Biochemist: The target is a pyrophosphorylase from Propionibacterium australiense, possibly just one domain of it. The site is mostly helical, with leucines, a methionine and aromatic rings lying among charged and polar groups. How does a binder cover the greasy parts without stranding the polar ones?

Target: MNSINQIRSTTNGGLSNELTELKTCGETLCDKNNWDGPLADKFRSDTWPATRTALDQMVEKLNELQQQTSQIQQAIMSAGGSTA

Starting minibinder: SLIEETKSAQEKVMRHLEEIINIVEADPPKEGEAEAKKKLREEVKEAAKAAYKTTKEILELLN

Predicted complex (target, then binder):
């Protein structure tokens, strides 16, 4: 349970801020006026879109894990806690 | 299991963040390029490194 709480705190705090900063500067780097050439073309058309998708999927899984664990813990406490 | 799926998602993100750092380093700023363009590349690398480190910390907590 402590690891899940640490994951929740990290996900909603430091990670969330870091991903916002990354998305802002990554999208800015996709502008041809800021970076152009074959590697920049690959970044804007391939690398960055794939990364954004993976970031969104990761955050979705982290949120799902946190919510599922919280729901299971709450259900256990409700079902059994009054008999203890 | 959801834990294994979450671990897999963390590992995938780490590989993509490494790729971002590598591709930006492979095309370094040219001589005479505006300082804002050089700074933008550094900002992307530093943001990717920070997200990589935090993602790795979360992966270790899932073990």
């Amino acid at each position: 349970m402590n690891s899940i709480n640490q994951i929740r705190s990290t996900t909603n705090g430091g990670l969330s801020n870091e991903l916002t900063e990354l998305k802002t500067c990554g999208e800015t780097l996709c502008d041809k006026n800021n970076w152009d050439g074959p590697l920049a073309d690959k970044f804007r058309s391939d690398t960055w879109p794939a990364t954004r998708t993976a970031l969104d999927q990761m955050v979705e899984k982290l949120n799902e894990l946190q919510q599922q664990t919280s729901q299971i813990q709450q259900a256990i406490m409700s079902a059994g806690g009054s008999t203890a | 299991s959801l834990i294994e799926e979450t671990k897999s998602a963390q590992e995938k993100v780490m590989r993509h963040l490494e790729e971002i750092i590598n591709i930006v380093e492979a095309d370094p700023p040219k001589e005479g390029e505006a300082e804002a363009k050089k700074k933008l590349r550094e900002e992307v690398k530093e943001a990717a490194k920070a997200a990589y480190k935090t993602t790795k910390e979360i992966l270790e907590l899932l073990n």

Structural biologist: This one lays two helices along the site. All structures and binding effects here come from computation, not measurement.

Biochemist: The first design has binder mutations V13→Y + E60→D. What do the original residues touch?

Structural biologist: V13 sits against target A54, L55 and M58, while E60 has no lasting contact. The design is more likely to bind, by the model, and becomes the best design so far. Y13 keeps those partners and reaches target L19 and L22. The ring plausibly fills hydrophobic space, though the two mutations are not separated.

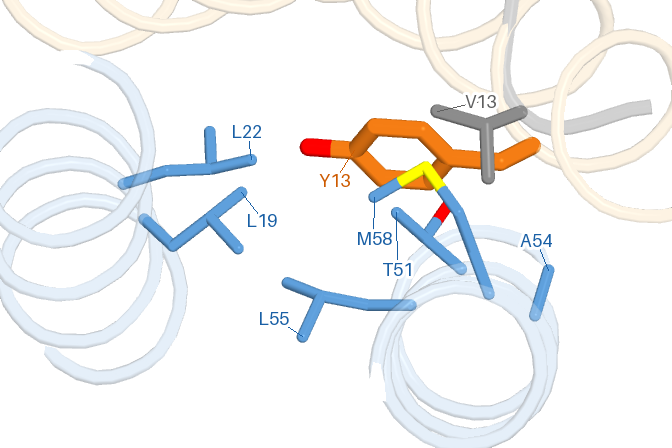
Binder V13→Y near target L19, L22, A54, L55 and M58, with the old side chain gray, the new one orange and target residues blue. These views use one predicted model apiece and draw its polar contacts as dashes; the text counts only contacts that most of the models share.

Biochemist: What about K37→V + V44→I, in the second helix?

Structural biologist: K37 hydrogen-bonds to the backbone of target N33, and V44 rests on target C25 and L29. By the model, binding is far less likely than for the best design so far. I44 adds target F43, but valine cannot make the lysine's hydrogen bond. That loss, or crowding at 44, could be responsible.

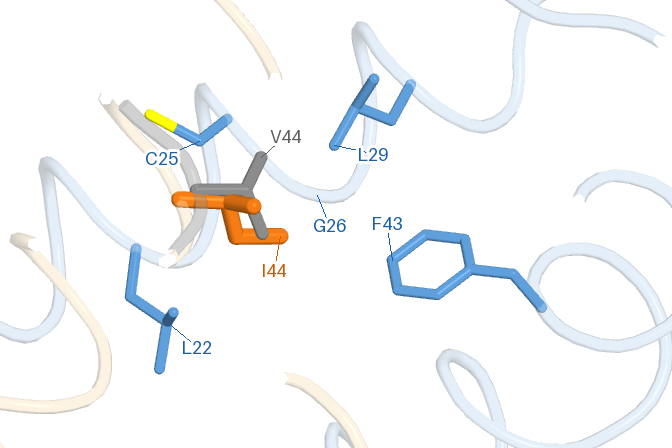
Binder V44→I near target L22, C25, L29 and F43.

Biochemist: And T55→I?

Structural biologist: T55 only grazes target L15 and M58. The model makes this design less likely to bind. I55 packs against both, but binder Y13 loses target L22, so the two larger side chains may compete for room.

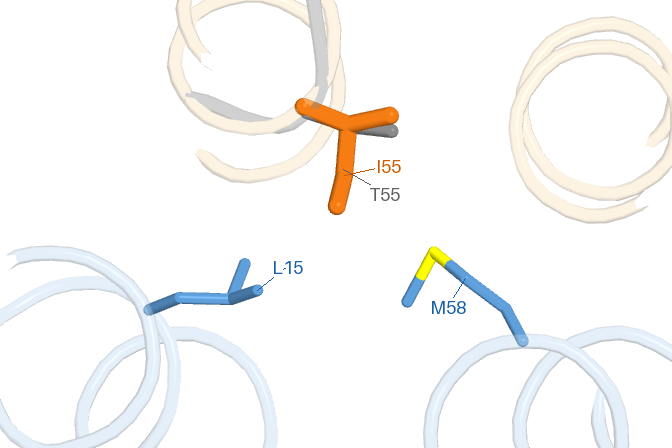
Binder T55→I beside target L15 and M58.

Biochemist: What happens with E19→D + L62→I?

Structural biologist: E19 lies against target T47, and the binder's L62 against target I7. The predicted chance of binding hardly moves, so neither mutation is kept. The shorter D19 only brushes T47, while I62 adds target L65, perhaps an even trade.

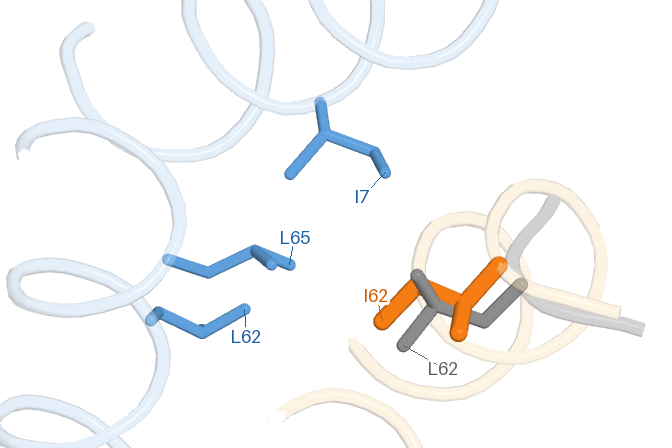
Binder L62→I among target I7, L62 and L65.

Biochemist: How about L2→Q + I23→L + D27→M + A50→M?

Structural biologist: L2 touches target E64, L65 and Q68, and I23 touches target L39, K42 and F43. D27, in the binder's loop, hydrogen-bonds to target W35 and touches L39, while A50 meets target E18. This design is much less likely to bind, by the model, with no reliable placement. Methionine cannot match aspartate as a hydrogen-bond acceptor, but any of these mutations could be at fault.

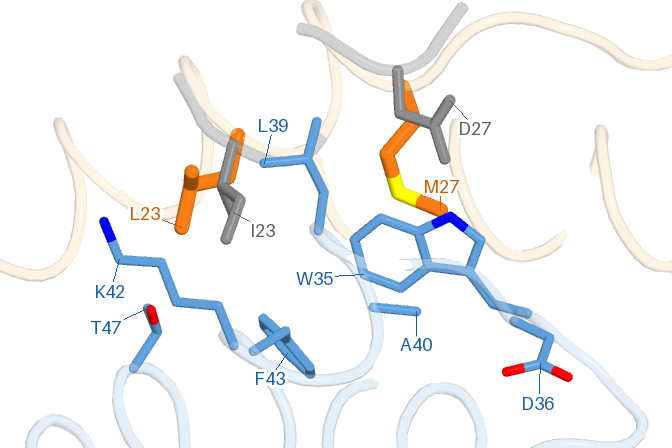
Binder I23→L + D27→M, overlaid on the earlier pose, near target W35, L39, K42 and F43.

Biochemist: And H16→Y + K37→Y?

Structural biologist: H16 lies over target A50, T51 and A54, and K37 bonds to the target's N33 backbone. Binding becomes far less likely in the model, which finds no trustworthy pose. Either ring might fit poorly, and the contacts cannot say which.

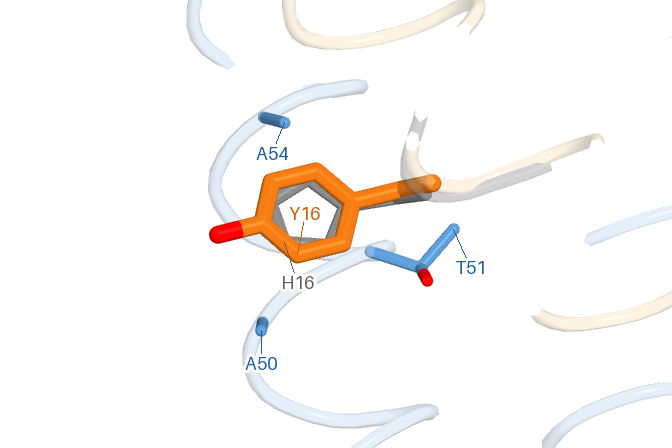
Binder H16→Y near target A50, T51 and A54.

Biochemist: What does R41→H do?

Structural biologist: R41 leans on target L29 and W35. With this mutation alone, the design is much less likely to bind, by the model, and its position is uncertain. Arginine's long chain and flat, charged tip suit a tryptophan neighbour; the shorter, mostly neutral histidine probably cannot substitute.

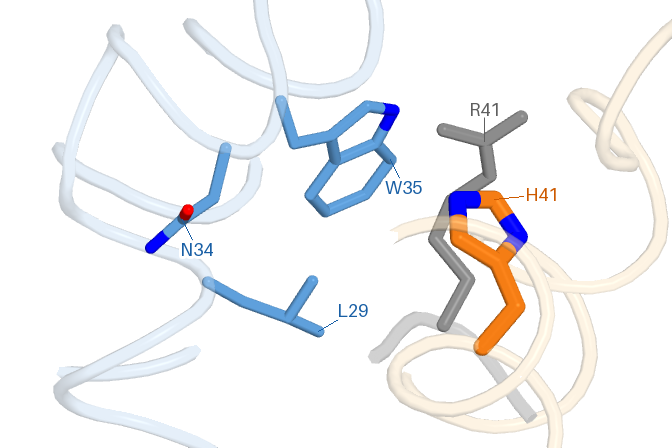
Binder R41→H near target L29, N34 and W35.

Biochemist: Then V24→G + D27→E?

Structural biologist: V24 touches target W35, and D27 hydrogen-bonds to it. The modelled likelihood of binding falls sharply, and no convincing pose emerges. Glycine removes a nonpolar contact and glutamate moves the carboxylate outward, so either could unsettle the hold on W35.

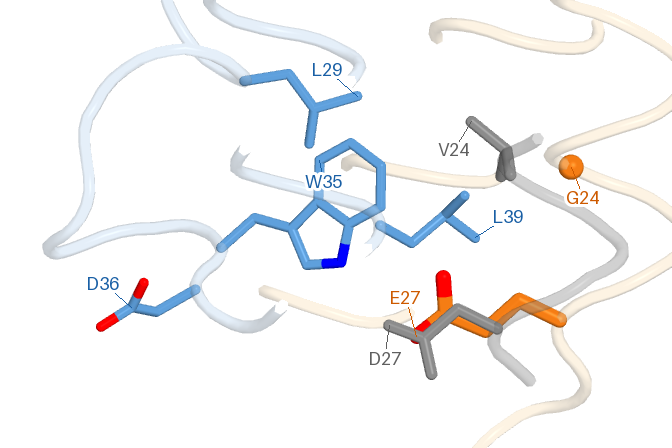
Binder V24→G + D27→E near target L29, W35, D36 and L39.

Biochemist: What about V44→G?

Structural biologist: V44 sits on target C25 and L29. The model rates this design more likely to bind, making it the best design so far. G44 scarcely meets either residue, but binder L17 gains target L22, and binder I23 trades target F43 for W35 and T47. Glycine usually costs helix stability, yet removing bulk here may let the partners settle together differently.

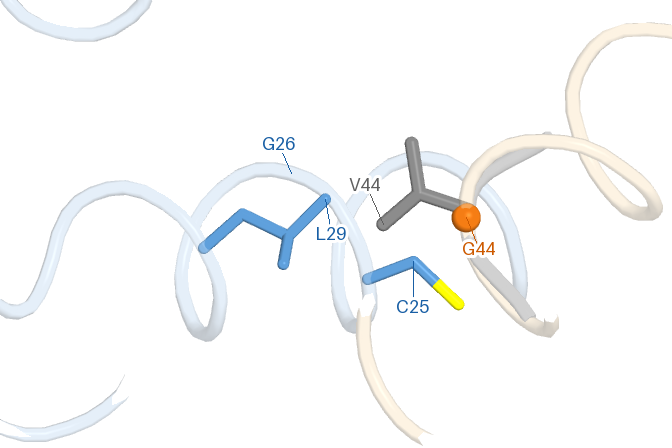
Binder V44→G opposite target C25, G26 and L29.

Biochemist: And Y13→V + R15→K + A47→L + T55→I?

Structural biologist: Y13 spans target L19, L22, A54, L55 and M58, while R15 has no steady partner. A47 touches target L22, and T55 skims target L15 and M58. Together they are more likely to bind, by the model, and all are carried forward in the best design so far.

V13 gives up target L19 and L22, L47 covers target E21, L22 and C25, and I55 packs on target L15 and M58. K15 remains unengaged, and binder E19 gains a hydrogen bond to target T47. Isoleucine at 55 may fit once the tyrosine is gone, although no single mutation can take the credit.

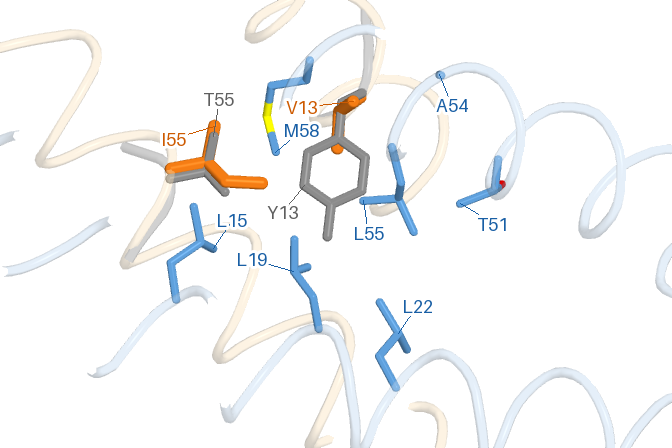
Binder Y13→V + T55→I near target L15, L19, L22, A54, L55 and M58.

Biochemist: How does H16→E fare?

Structural biologist: H16 now touches target A50 and T51. The design is about as likely to bind as before, by the model, and is not adopted. E16 keeps both contacts, though binder E19 loses its hydrogen bond. The ring seems dispensable here.

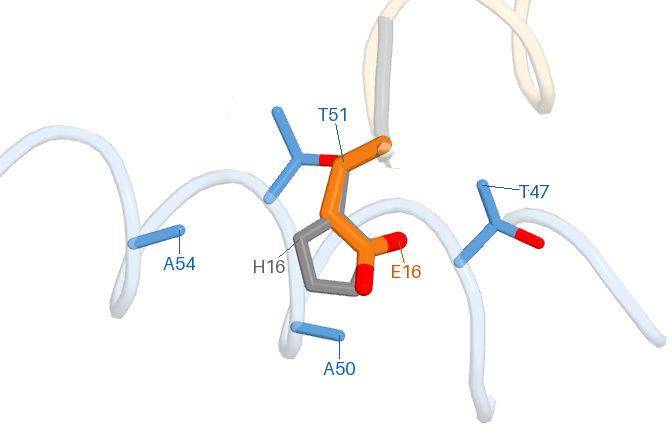
Binder H16→E near target T47, A50, T51 and A54.

Biochemist: And H16→N + E19→K?

Structural biologist: H16 has those same partners. E19 forms a salt bridge with target K42 and a hydrogen bond with T47, but lies near the like-charged D46. Predicted binding is essentially unchanged, so both original residues stay. N16 keeps only target T51, and K19 hardly reaches T47. Losing the salt bridge may be offset by relieving the repulsion.

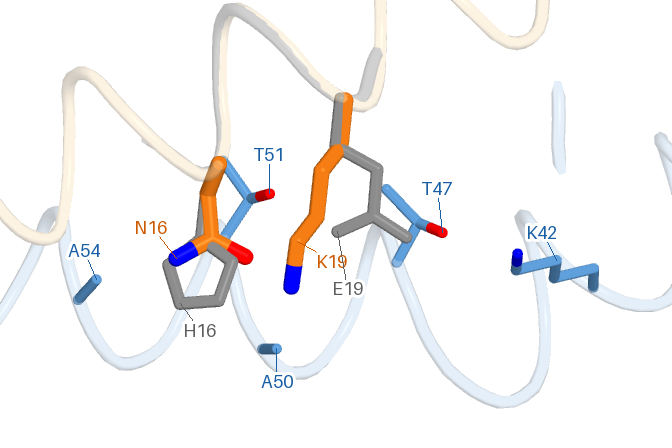
Binder H16→N + E19→K near target K42, T47, A50 and T51.

Biochemist: What about Q10→S + I20→V + D27→K + A51→T?

Structural biologist: Q10 touches target M58, and I20 nestles against target F43, W48 and T51. D27 engages target W35 and L39, while A51 grazes target E18, L19 and L22. By the model, this design is far less likely to bind. The binder shifts: V20 and K27 brush distant parts of the target, S10 grazes target L22, and the new threonine meets target A54. Less nonpolar bulk at 20 or reversed charge at 27 might contribute, but neither is isolated.

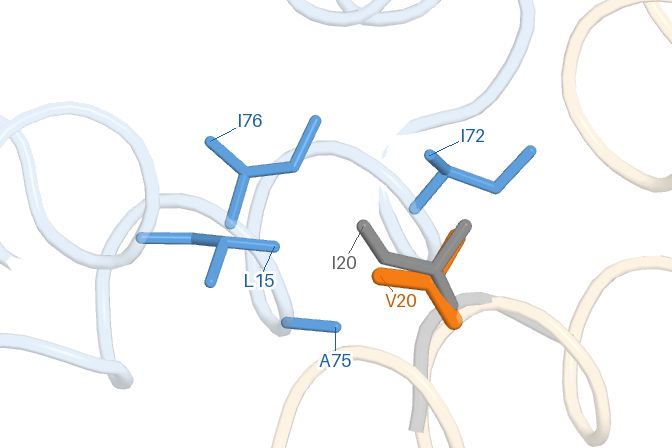
Binder I20→V, with the old binder overlaid on the new pose, near target L15, I72, A75 and I76.

Biochemist: And E43→Q?

Structural biologist: E43 touches target C25. The model sees no real difference in the chance of binding, and glutamate stays. Q43 makes the same contact, suggesting that it does not depend on charge.

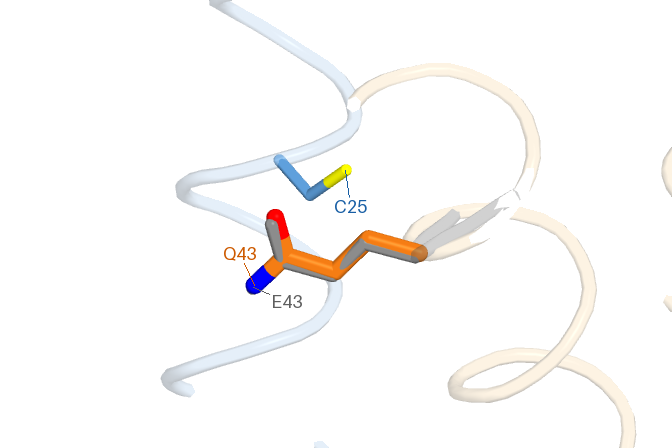
Binder E43→Q beside target C25.

Biochemist: What does I3→L do?

Structural biologist: I3 just reaches target L65. Binding is about equally likely in the model, so the mutation is left behind. L3 has no persistent contact, and there was probably little to lose.

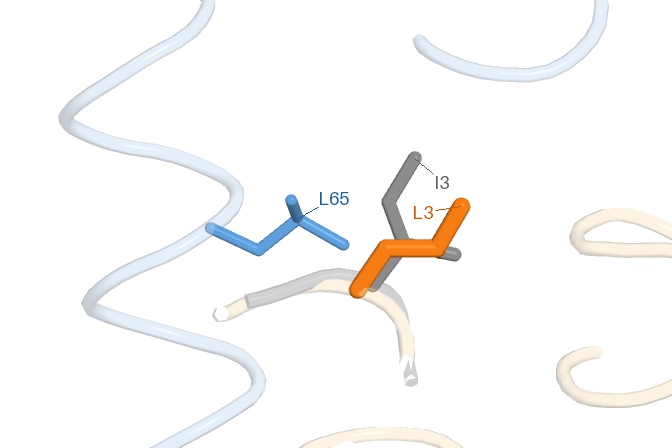
Binder I3→L near target L65.

Biochemist: How about L40→K?

Structural biologist: L40 rests against target T28, L29 and N34. This leaves the predicted likelihood of binding much as it was, and leucine is retained. K40 touches target C25, T28 and L29. Its carbon chain can presumably do the packing while the charge reaches water.

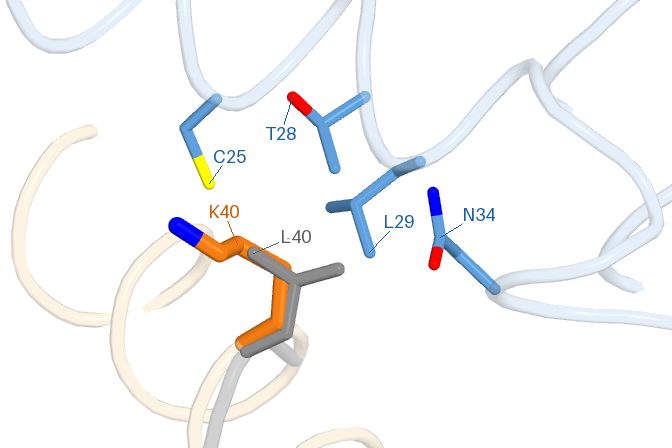
Binder L40→K near target C25, T28, L29 and N34.

Biochemist: And I23→T + K37→Y?

Structural biologist: I23 contacts target W35, L39, K42 and T47. K37 bonds to the target's N33 backbone and touches N34. The pair makes binding much less likely, by the model. T23 retains only W35, whereas Y37 keeps the hydrogen bond and lies against N33 and N34. Lost packing at 23 is a plausible cause, but the tyrosine may contribute.

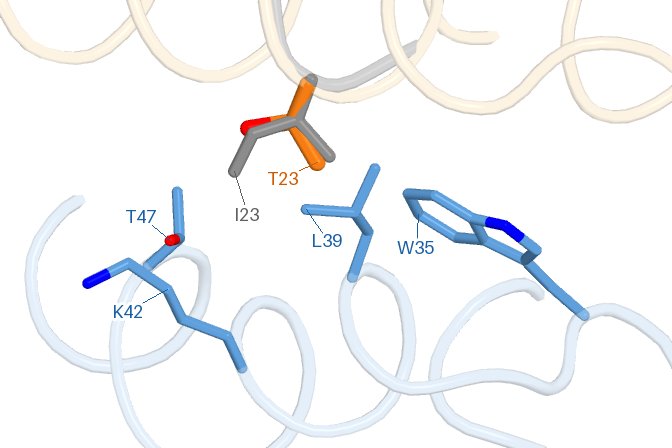
Binder I23→T near target W35, L39, K42 and T47.

Biochemist: What happens with T6→Y + K37→Y?

Structural biologist: T6 sits against target K61 and L62, with K37 at the target's N33 and N34. The model finds this design far less likely to bind and cannot place it with confidence. A ring may be too large at 6. However, every design replacing K37 drops steeply, always alongside another mutation, so both positions are suspect.

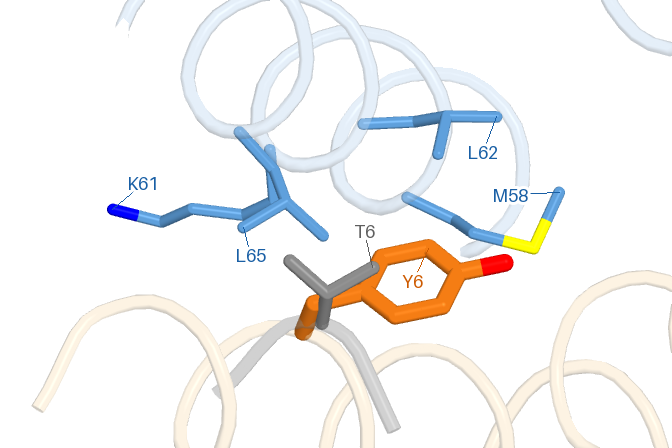
Binder T6→Y near target M58, K61, L62 and L65.

Biochemist: And A48→K + A50→L?

Structural biologist: A48 lightly touches target L22, and A50 does the same with target E18. Here the chance of binding is much lower, by the model. The pose moves, with L50 against target G14, L15 and E18, K48 without a steady partner, and binder E19 parted from target K42 and T47. The added bulk may push the binder out of place.

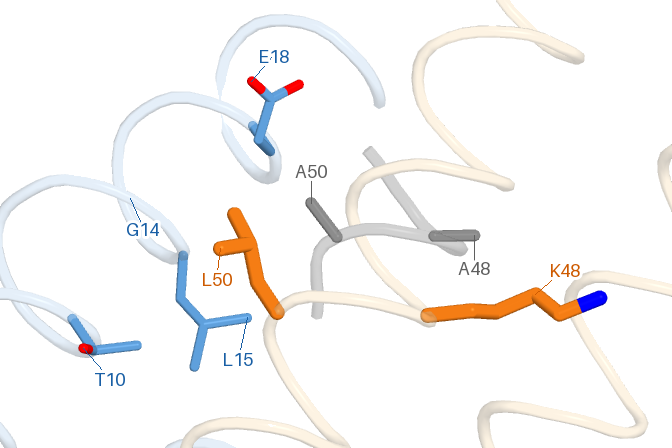
Binder A48→K + A50→L, with the old binder overlaid on the new pose, near target T10, G14, L15 and E18.

Biochemist: Which design is best overall?

Structural biologist: The one carrying R15→K + V44→G + A47→L + T55→I + E60→D, with valine restored at 13. By the model, it is far more likely to bind than the starting design, and its interface is confidently predicted.

Final design: SLIEETKSAQEKVMKHLEEIINIVEADPPKEGEAEAKKKLREEGKELAKAAYKTIKEILDLLN

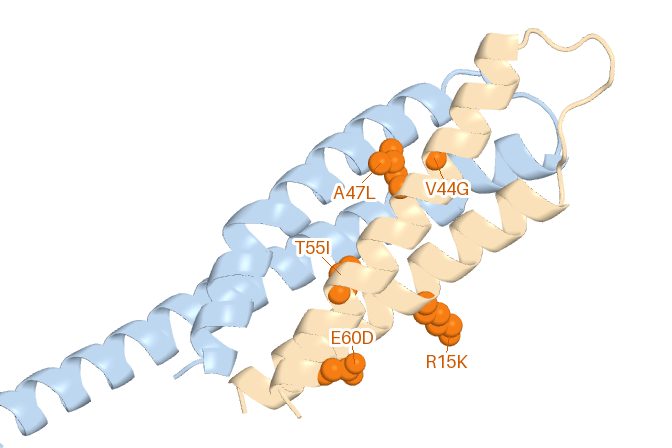
The final complex, with the target pale blue, the binder pale orange and side chains that differ from the start as orange spheres.

Biochemist: So what does this target want from a binder?

Structural biologist: The predictions favor a nonpolar core with carefully distributed bulk. Binder V13, L47 and I55 cover the target's L15, L22, L55 and M58, while binder I20 and I23 meet target F43, W48, L39 and W35. Binder L2, I58, L61 and L62 cover the end around target I7 and L65. Glycine is favored over valine at binder position 44.

Near the target's loop, they favor keeping binder R41 against W35, D27 hydrogen-bonded to that tryptophan, and K37 at the N33 backbone, though only R41 is changed on its own. Binder positions 3, 16, 19, 40 and 43 tolerate some substitution, including charge changes at all but 3.

They argue against histidine at 41 and against combining Y13 with I55. More tentatively, avoid enlarging 6, 48 or 50, shrinking 20, 23 or 24, and replacing D27 or K37. Extra contacts alone do not make predicted binding more likely; a side chain has to fit with its neighbours.